The starting design was a 70-residue helical minibinder directed at the small ribosomal subunit protein bS6 from Candidatus Glassbacteria. All structures were computed, and every effect reported here rests on a prediction of interface quality, with nothing measured.

Target sequence: MKKYEIVLLLDPTIGDSDIEAAFESVLEILRGQGTEIIQSETLDWGKRKLAYPVKKKETAYYRIFRFNAKTQVIGEIERRLRIDERVLRSMIVLYDPDAEKPIKPAEAKE

Starting binder sequence: QNFYEKIEEEMEEIVKKYENREATNPLSLVEQLEKLLELVKSQPEPDEELIEKLEDNINIIKVHIEFRQQ

Folding the sequences together gives this model.
């Protein structure tokens, strides 16, 4: 088991009233591979503009969260997300607490 | 090995370095991807699929960097 972060760019046409259900369905893809979602480390960044259009969309719903998983399931998770029409783009990054250093948690100085 | 295949391999190596946290300064990886994008765009008949892949990777890496700076 290793700890990962994932960035999800979800299709903006899903709409505000349906986005939570869509996100939960994407979470089930990860759970189906035996991942442990870390609920306390989930960020909803809302609907934001993209630097370049993705699949002709200029915005996306942004979700970032962390999870624990076996390394060998990461490829299958990426494959399933790539074909999911709700997911414009995803990226799974290895979690490294030292890479968080320039980011301010308010408590880091105090 | 042709020009575009070499660039795609280099793009994939850069993305893997980012995903594995192997760079001391992740912004340098974005700069490398942006240089590859401009190189492909400068060709007489640019590979449009490769441009899209480069742009997609730049997009999502920038989003993740922005997340880290909160």
């Amino acid at each position: 088991m290793k700890k990962y972060e994932i960035v999800l760019l979800l299709d903006p046409t899903i709409g505000d009233s349906d986005i939570e259900a869509a996100f939960e369905s994407v979470l089930e893809i990860l759970r189906g591979q035996g991942t442990e979602i870390i609920q306390s480390e989930t960020l909803d960044w809302g609907k934001r503009k993209l630097a370049y259009p993705v699949k002709k969309k200029e915005t996306a719903y942004y979700r970032i969260f962390r999870f624990n998983a076996k390394t060998q399931v990461i490829g299958e998770i990426e494959r399933r997300l790539r074909i999911d029409e709700r997911v414009l783009r995803s990226m799974i990054v290895l979690y490294d607490p030292d890479a968080e250093k320039p980011i301010k948690p308010a408590e880091a100085k105090e | 090995q042709n020009f575009y295949e070499k660039i795609e391999e280099e793009m994939e190596e850069i993305v893997k370095k980012y995903e594995n946290r192997e760079a001391t300064n992740p912004l340098s990886l974005v700069e490398q991807l942006e240089k590859l994008l401009e190189l492909v765009k400068s060709q007489p008949e640019p590979d449009e699929e490769l441009i899209e892949k480069l742009e997609d990777n730049i997009n999502i890496i920038k989003v993740h960097i922005e997340f880290r700076q909160q």

The binder laid its third helix across the target's β-strands. Binder Ile60, Ile61, Val63 and His64 covered a largely hydrophobic surface that included target Val7, Tyr62, Met91 and Val93, and His64 hydrogen-bonded to target Glu5. Farther along, binder Phe67 rested against target Leu43, Trp45 and Ile64, and binder Glu66 paired with target Arg48. Binder Leu37, Glu55, Ile58 and Asn59 gathered around Tyr52 in a target loop. From the first helix, binder Tyr18 touched target Met91 and Val93, while binder Glu19 made a backbone hydrogen bond with target Leu94 and lay near target Glu78. In the following loop, binder Arg21 formed a salt bridge with target Glu5.

One would expect the E19D+E55R+F67Y design to bind the target more weakly than the starting design. It could not be placed on the target with confidence, so the fate of the original contacts, from target Met91 to Tyr52 and Trp45, was unknown. The loss could not be assigned to any one substitution, and the starting design was kept.

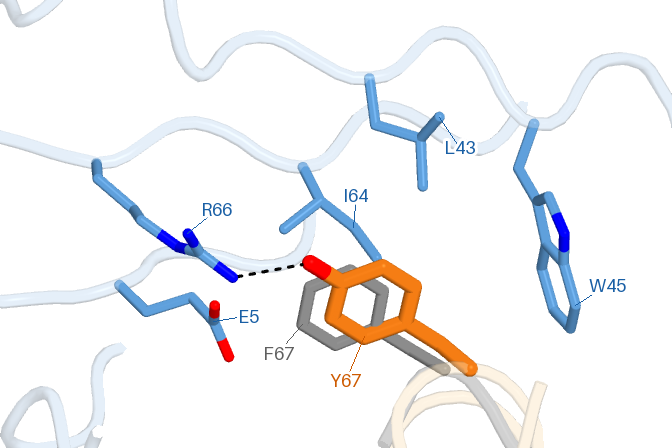
The F67Y substitution is shown with target Glu5, Leu43, Trp45, Ile64 and Arg66, with the old side chain in gray, the new one in orange and target residues in blue. The close-ups each come from a single predicted structure, whose polar contacts are dashed; a bond that most other predictions lack is treated as absent in the text.

Predicted engagement of the target intensified with E19K+I60L+V63I. Binder Lys19 kept the backbone bond to target Leu94 and replaced the like-charge pairing with target Glu78 by a salt bridge. In the third helix, Leu60 and Ile63 retained their predecessors' contacts, and both also reached target Leu9. Target Arg89 lost its hydrogen bond to binder Asn57 but paired with binder Glu52 and Asp56. Better charge matching and fuller hydrophobic coverage could each have contributed. This became the best design so far, and all three substitutions were carried forward.

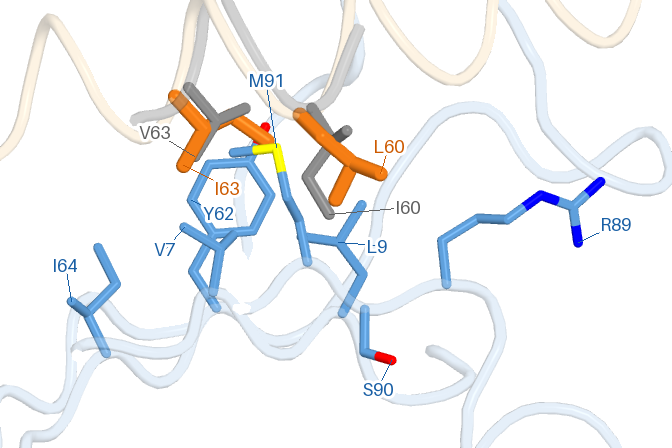
The I60L and V63I substitutions are shown with target Val7, Leu9, Tyr62, Arg89 and Met91.

The K19D design probably bound much worse than the best design so far, according to the prediction. Binder Asp19 held no lasting contact with the target, giving up the salt bridge to Glu78, the contact with Met91 and the backbone bond to Leu94. Binder Ile63 also left target Val7 and Leu9 and touched Trp45. A short, acidic side chain appeared poorly suited to a site beside a target glutamate, and Lys19 was retained.

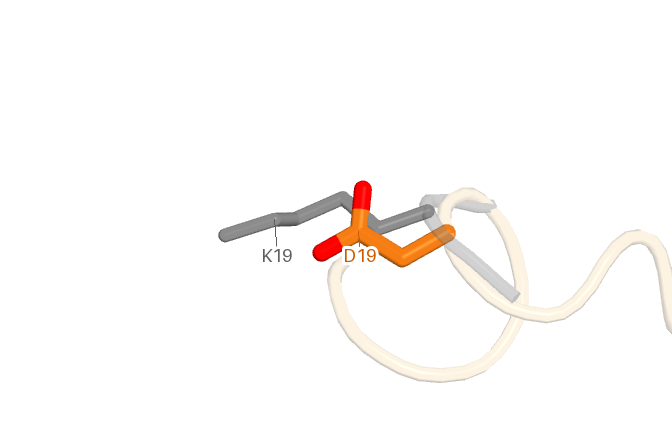
The K19D substitution is shown with the old binder laid onto the new pose, with no target residue near enough to be drawn.

Weaker binding would be expected of L60K+E66Q+F67Y than of the best design so far. Binder Lys60 hydrogen-bonded to the backbone of target Ser90 but no longer touched Val7 or Leu9. Binder Gln66 lost both the salt bridge to target Arg48 and the contact with Trp45, whereas Tyr67 kept the neighbours of the phenylalanine. Placing a charge at a hydrophobic site and removing an ion pair were both plausible costs, though this design could not separate them. It was set aside.

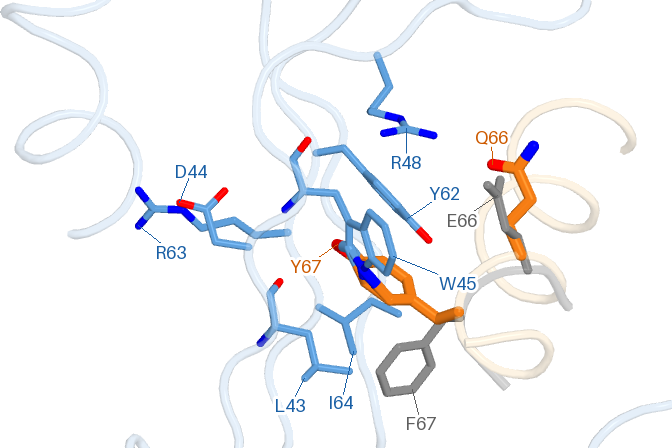
The F67Y and E66Q substitutions are shown with target Leu43, Trp45, Arg48, Tyr62 and Ile64.

With S28R, computed engagement of the target persisted essentially unchanged. Position 28 lay in the binder's second helix, and neither serine nor arginine made a sustained contact with the target. The added charge apparently had nothing to act on, and it was not adopted.

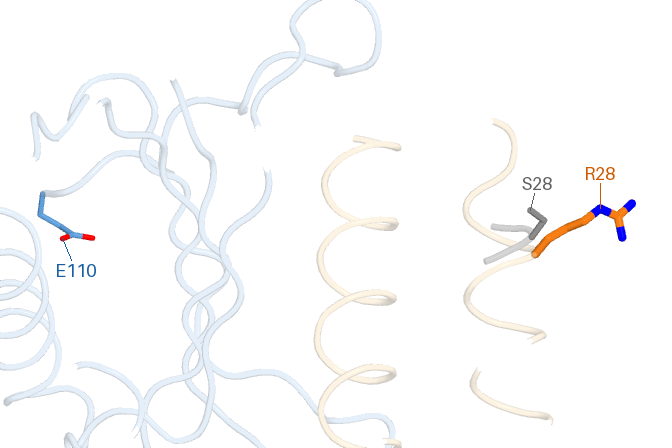
The S28R substitution is shown with target Glu110.

The F67Y design, carrying that substitution alone, was predicted to bind about as well as the best design so far. Binder Tyr67 stayed against target Leu43, Trp45 and Ile64 and added hydrogen bonds to Glu5 and Arg66. These brought no evident gain, perhaps because polar groups that bond to each other must give up bonds to water. The result suggested that the other substitutions were behind the losses in the earlier designs containing F67Y. Phe67 was kept.

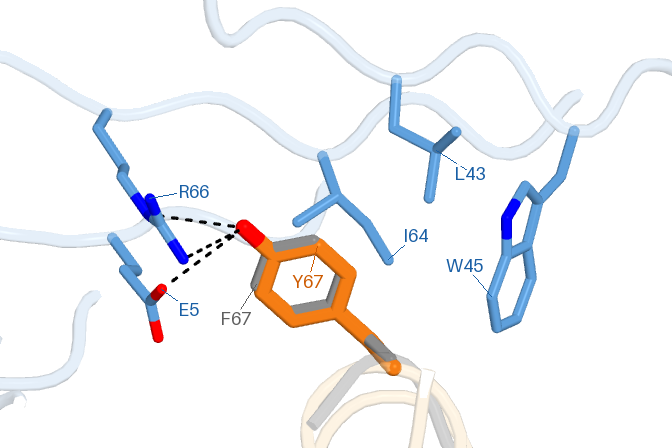
The F67Y substitution is shown with target Glu5, Leu43, Trp45, Ile64 and Arg66.

One would expect E55Y+H64Y+Q69L to bind more weakly than the best design so far. Binder Tyr55 lay against target Tyr52 as the glutamate had, and binder Leu69 gained a contact with target Ile103. Binder Tyr64 still hydrogen-bonded to target Glu5, but it left Val7, Met91 and Val93 and met target Ile64 instead. The larger ring may not have fitted the central site that histidine occupied, although that substitution was not tested alone. None of the three was carried forward.

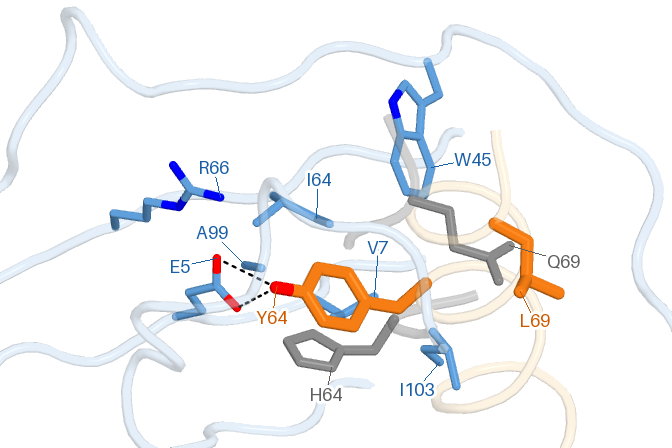
The H64Y and Q69L substitutions are shown with target Glu5, Val7, Trp45, Ile64 and Ile103.

Modelled engagement held roughly steady with F67V. The smaller binder Val67 still touched target Leu43, Trp45 and Ile64. Elsewhere, binder Ile63 lost target Val7 and Leu9, and binder Arg68 paired with target Glu5 while approaching the similarly charged Arg66. An aromatic ring thus seemed dispensable at position 67, but the best design so far remained in place.

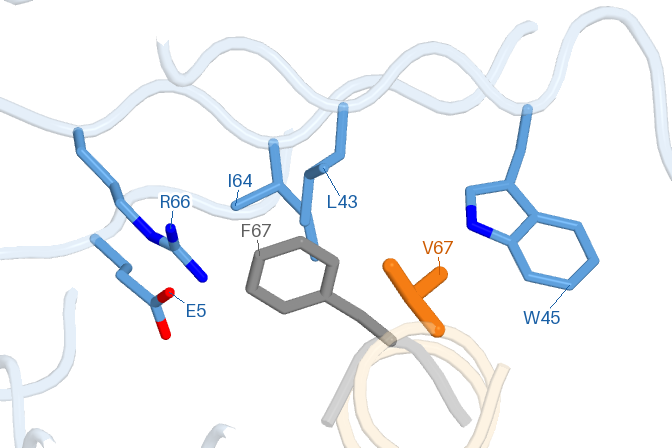
The F67V substitution is shown with target Glu5, Leu43, Trp45, Ile64 and Arg66.

The Y18G+E31K+D56E design was predicted to bind far worse than the best design so far. No reliable bound arrangement emerged. Glycine removed the binder ring that had covered target Met91 and Val93, and it also tends to destabilize helices. D56E lengthened a partner of target Arg89, while E31K reversed a charge that had made no lasting target contact. Their shares of the loss were unresolved, and the design was dropped.

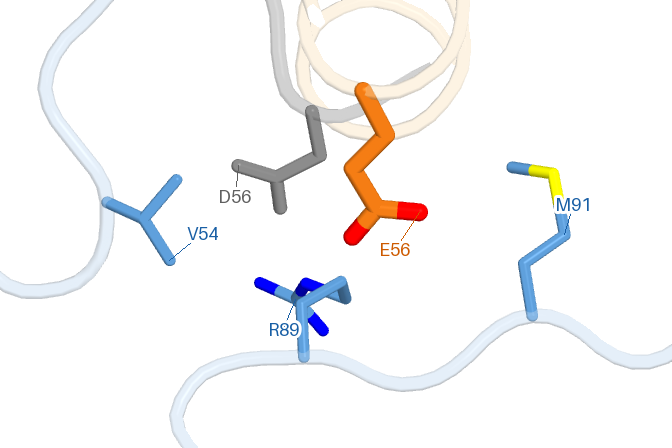
The D56E substitution is shown with target Val54, Arg89 and Met91.

The Q69N design would be expected to bind about as tightly as the best design so far. Binder Gln69, near the end of the third helix, had no stable partner, whereas Asn69 hydrogen-bonded to the backbone of target Ile103. A bond to this loop at the edge of the interface was apparently worth little, and Gln69 was retained.

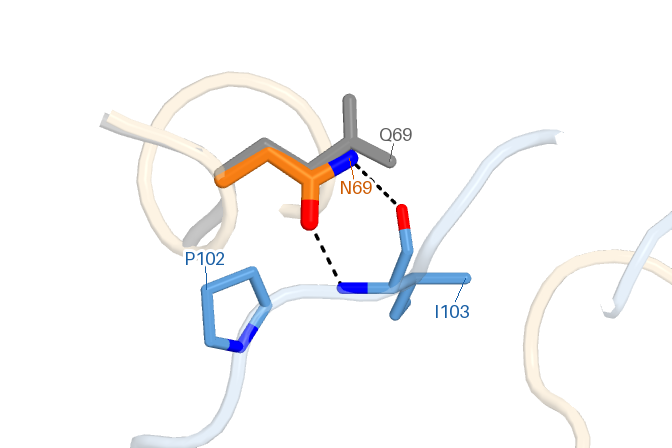
The Q69N substitution is shown with target Pro102 and Ile103.

Predicted engagement was likewise about the same with F67W. Binder Trp67 kept target Leu43, Trp45 and Ile64 and extended to Glu5 and Arg66. Since valine, phenylalanine, tyrosine and tryptophan had all fared similarly, this site appeared to tolerate a range of sizes without rewarding bulk. The substitution was not taken up.

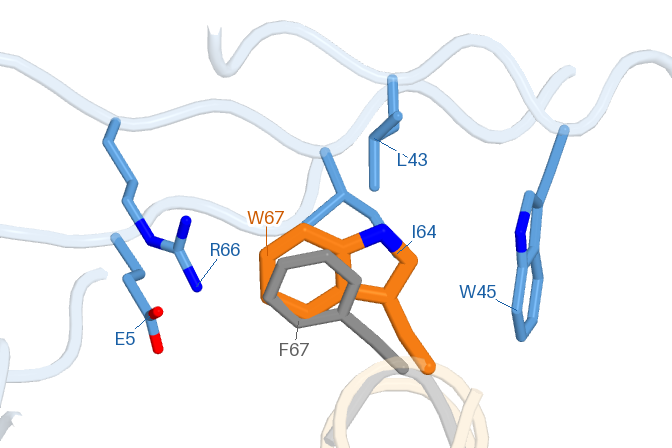
The F67W substitution is shown with target Glu5, Leu43, Trp45, Ile64 and Arg66.

The Y18F design probably bound better than the best design so far, by the computed estimate. Binder Phe18 touched the same target residues as the tyrosine, Met91 and Val93. Around it, binder Lys19 gained target Val93, Ile63 gained target Ile64 and His64 settled against target Glu5, while binder Arg21 lost its links to Glu5, Val93 and the Leu94 backbone. Removing the hydroxyl may have suited the ring to this nonpolar patch, although its own contacts did not explain the gain. This became the best design so far.

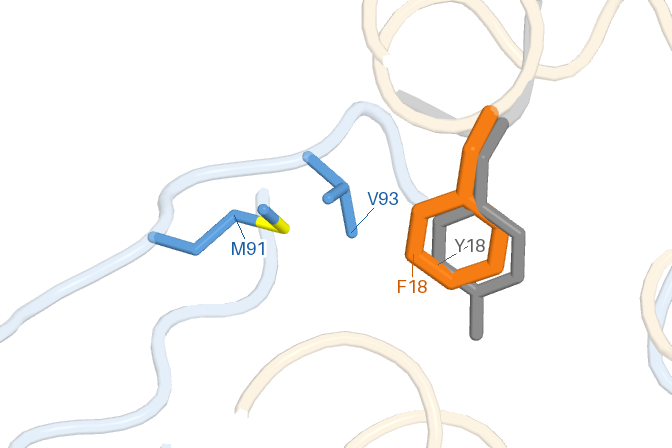
The Y18F substitution is shown with target Met91 and Val93.

One would expect F67R, made on that background, to bind more tightly than the best design so far. Binder Arg67 lay along target Leu43, Trp45 and Ile64 and formed salt bridges with Glu5 and Glu100, while binder Arg68 gave up its pairing with Glu5. The long side chain seemed to preserve the hydrophobic contact while delivering a charge to the nearby acids, which presumably outweighed its closeness to target Arg66. Arg67 was carried forward with Phe18 in the new best design so far.

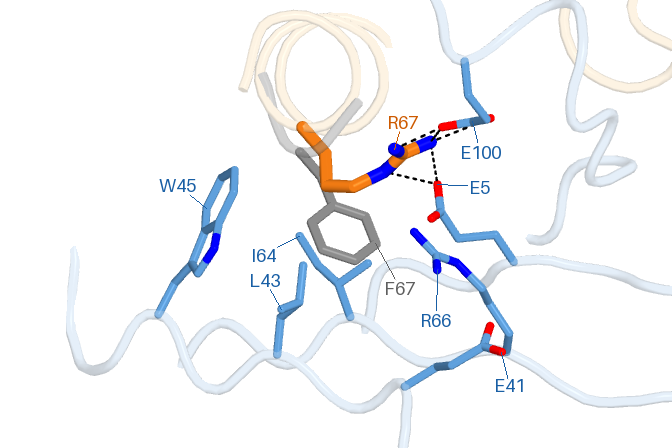
The F67R substitution is shown with target Glu5, Leu43, Trp45, Ile64, Arg66 and Glu100.

Computed engagement waned with F18W. Binder Trp18 kept target Val93 but lost Met91. Binder His64 also lost its contact with target Ile6 and its hydrogen bond to the Met91 backbone, and binder Arg21 switched from target Glu100 to Glu5. The indole was probably too large to sit as the phenyl ring had, and Phe18 was kept.

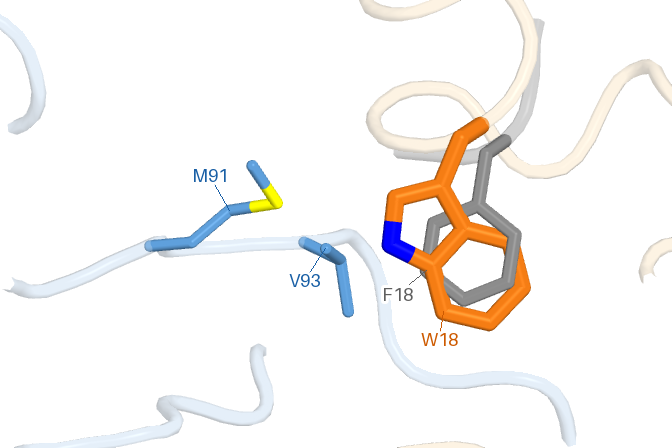
The F18W substitution is shown with target Met91 and Val93.

The D56F design was predicted to bind far worse than the best design so far. Binder Phe56 still lay against target Arg89 but could not form the aspartate's salt bridge, and binder Arg21 lost its pairing with target Glu100. Aromatic contact with the arginine appeared to be a poor replacement for an opposite charge, so Asp56 stayed.

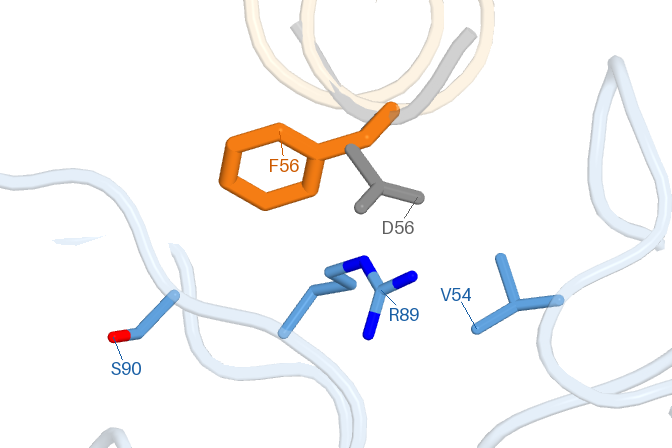
The D56F substitution is shown with target Val54, Arg89 and Ser90.

Much weaker binding would be expected of I65F than of the best design so far. Binder Ile65, in the third helix, had only grazed target Ile103, and Phe65 made fuller contact with it. The contacts did not account for the loss. The larger ring might have disturbed the packing of the binder's own helices, but this was conjecture. Ile65 was retained.

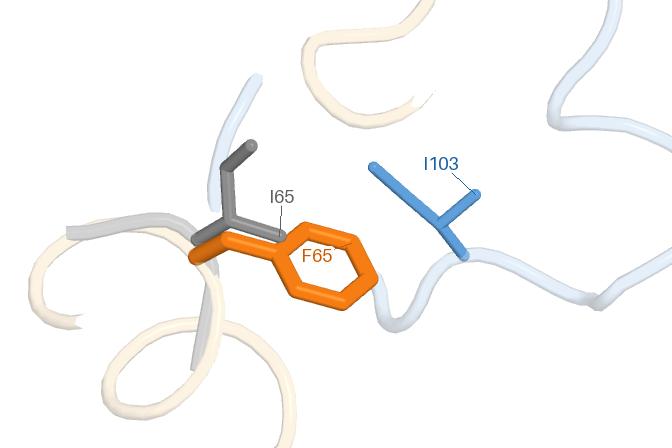
The I65F substitution is shown with target Ile103.

Predicted engagement fell with R67Y. Binder Tyr67 kept target Leu43, Trp45 and Ile64 and hydrogen-bonded to the backbone of Glu41, but the salt bridges to Glu5 and Glu100 were gone. Binder Arg68 resumed pairing with Glu5, apparently without making up the difference. This agreed with tyrosine having earlier only matched phenylalanine, and Arg67 was kept.

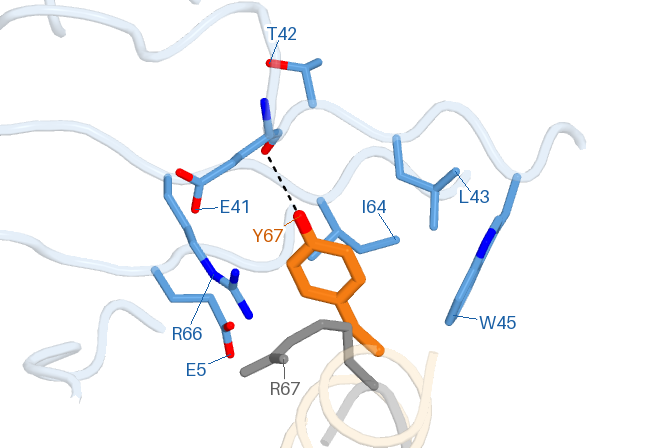
The R67Y substitution is shown with target Glu5, Glu41, Leu43, Trp45, Ile64 and Arg66.

The K19N design probably bound much worse than the best design so far, in the model. Binder Asn19 preserved the backbone bond to target Leu94 and the contact with Val93, but lost Met91 and the salt bridge to Glu78. Binder Arg21 also parted from target Glu100. Because a neutral residue fared badly here, as aspartate had, lysine seemed to offer useful charge and reach beyond simply avoiding repulsion. It was retained.

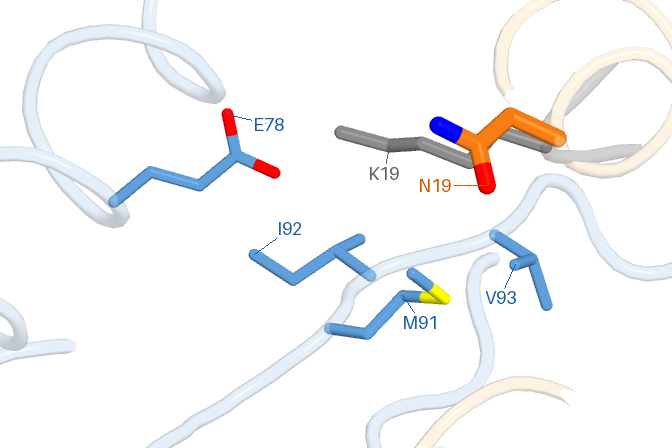
The K19N substitution is shown with target Glu78, Met91, Ile92 and Val93.

One would expect R67K to bind far more weakly than the best design so far. Binder Lys67 touched the same hydrophobic residues and remained near target Arg66, yet formed no salt bridge with Glu5 or Glu100. It thus appeared to bear the repulsion without the compensating ion pairs, perhaps because it lacked the reach and broad hydrogen-bonding group of arginine. The substitution was discarded.

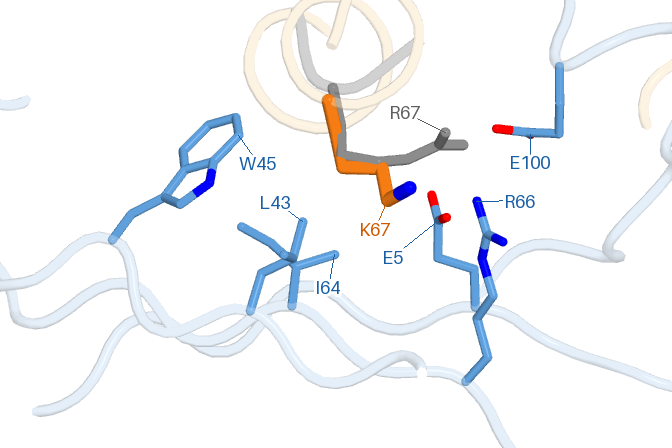
The R67K substitution is shown with target Glu5, Leu43, Trp45, Ile64, Arg66 and Glu100.

The best design overall carried Y18F+E19K+I60L+V63I+F67R. It was predicted to bind far better than the starting design, and its interface was modelled with confidence.

Final binder sequence: QNFYEKIEEEMEEIVKKFKNREATNPLSLVEQLEKLLELVKSQPEPDEELIEKLEDNINLIKIHIERRQQ

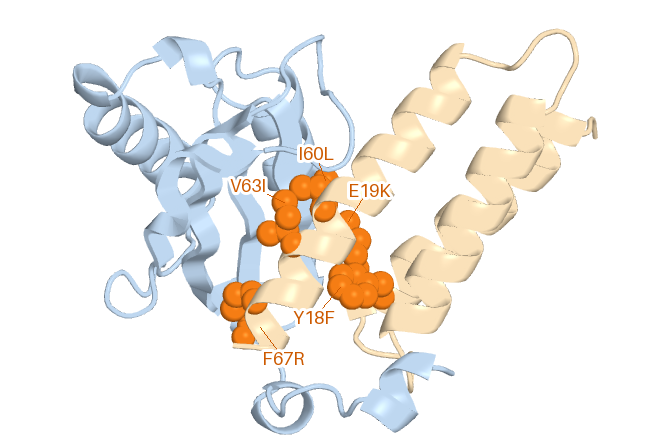
The whole final complex is shown with the target in pale blue, the binder in pale orange and the side chains that differ from the start as orange spheres.

Taken together, the predictions favored hydrophobic coverage of target Val7, Leu9, Met91 and Val93, bordered by well-matched charges. Phenylalanine was preferred to tyrosine or tryptophan at binder position 18. Leu60, Ile63 and His64 covered the centre, although their individual contributions were not isolated. The favored charges were binder Lys19 facing target Glu78, Asp56 facing target Arg89, and Arg67 lying across the Leu43 and Trp45 patch to reach target Glu5 and Glu100. The binder's contacts around target Tyr52 and its Glu66 pairing with target Arg48 persisted in the final design.

The predictions disfavored short acidic or neutral side chains at binder position 19, phenylalanine at 56 or 65, and lysine in place of arginine at 67. Gly18, Lys60, Tyr64 and Gln66 were suspect, but appeared only in combination with other substitutions. Changes at the peripheral positions 28 and 69, and exchanges among the uncharged residues tried at 67, offered no predicted advantage.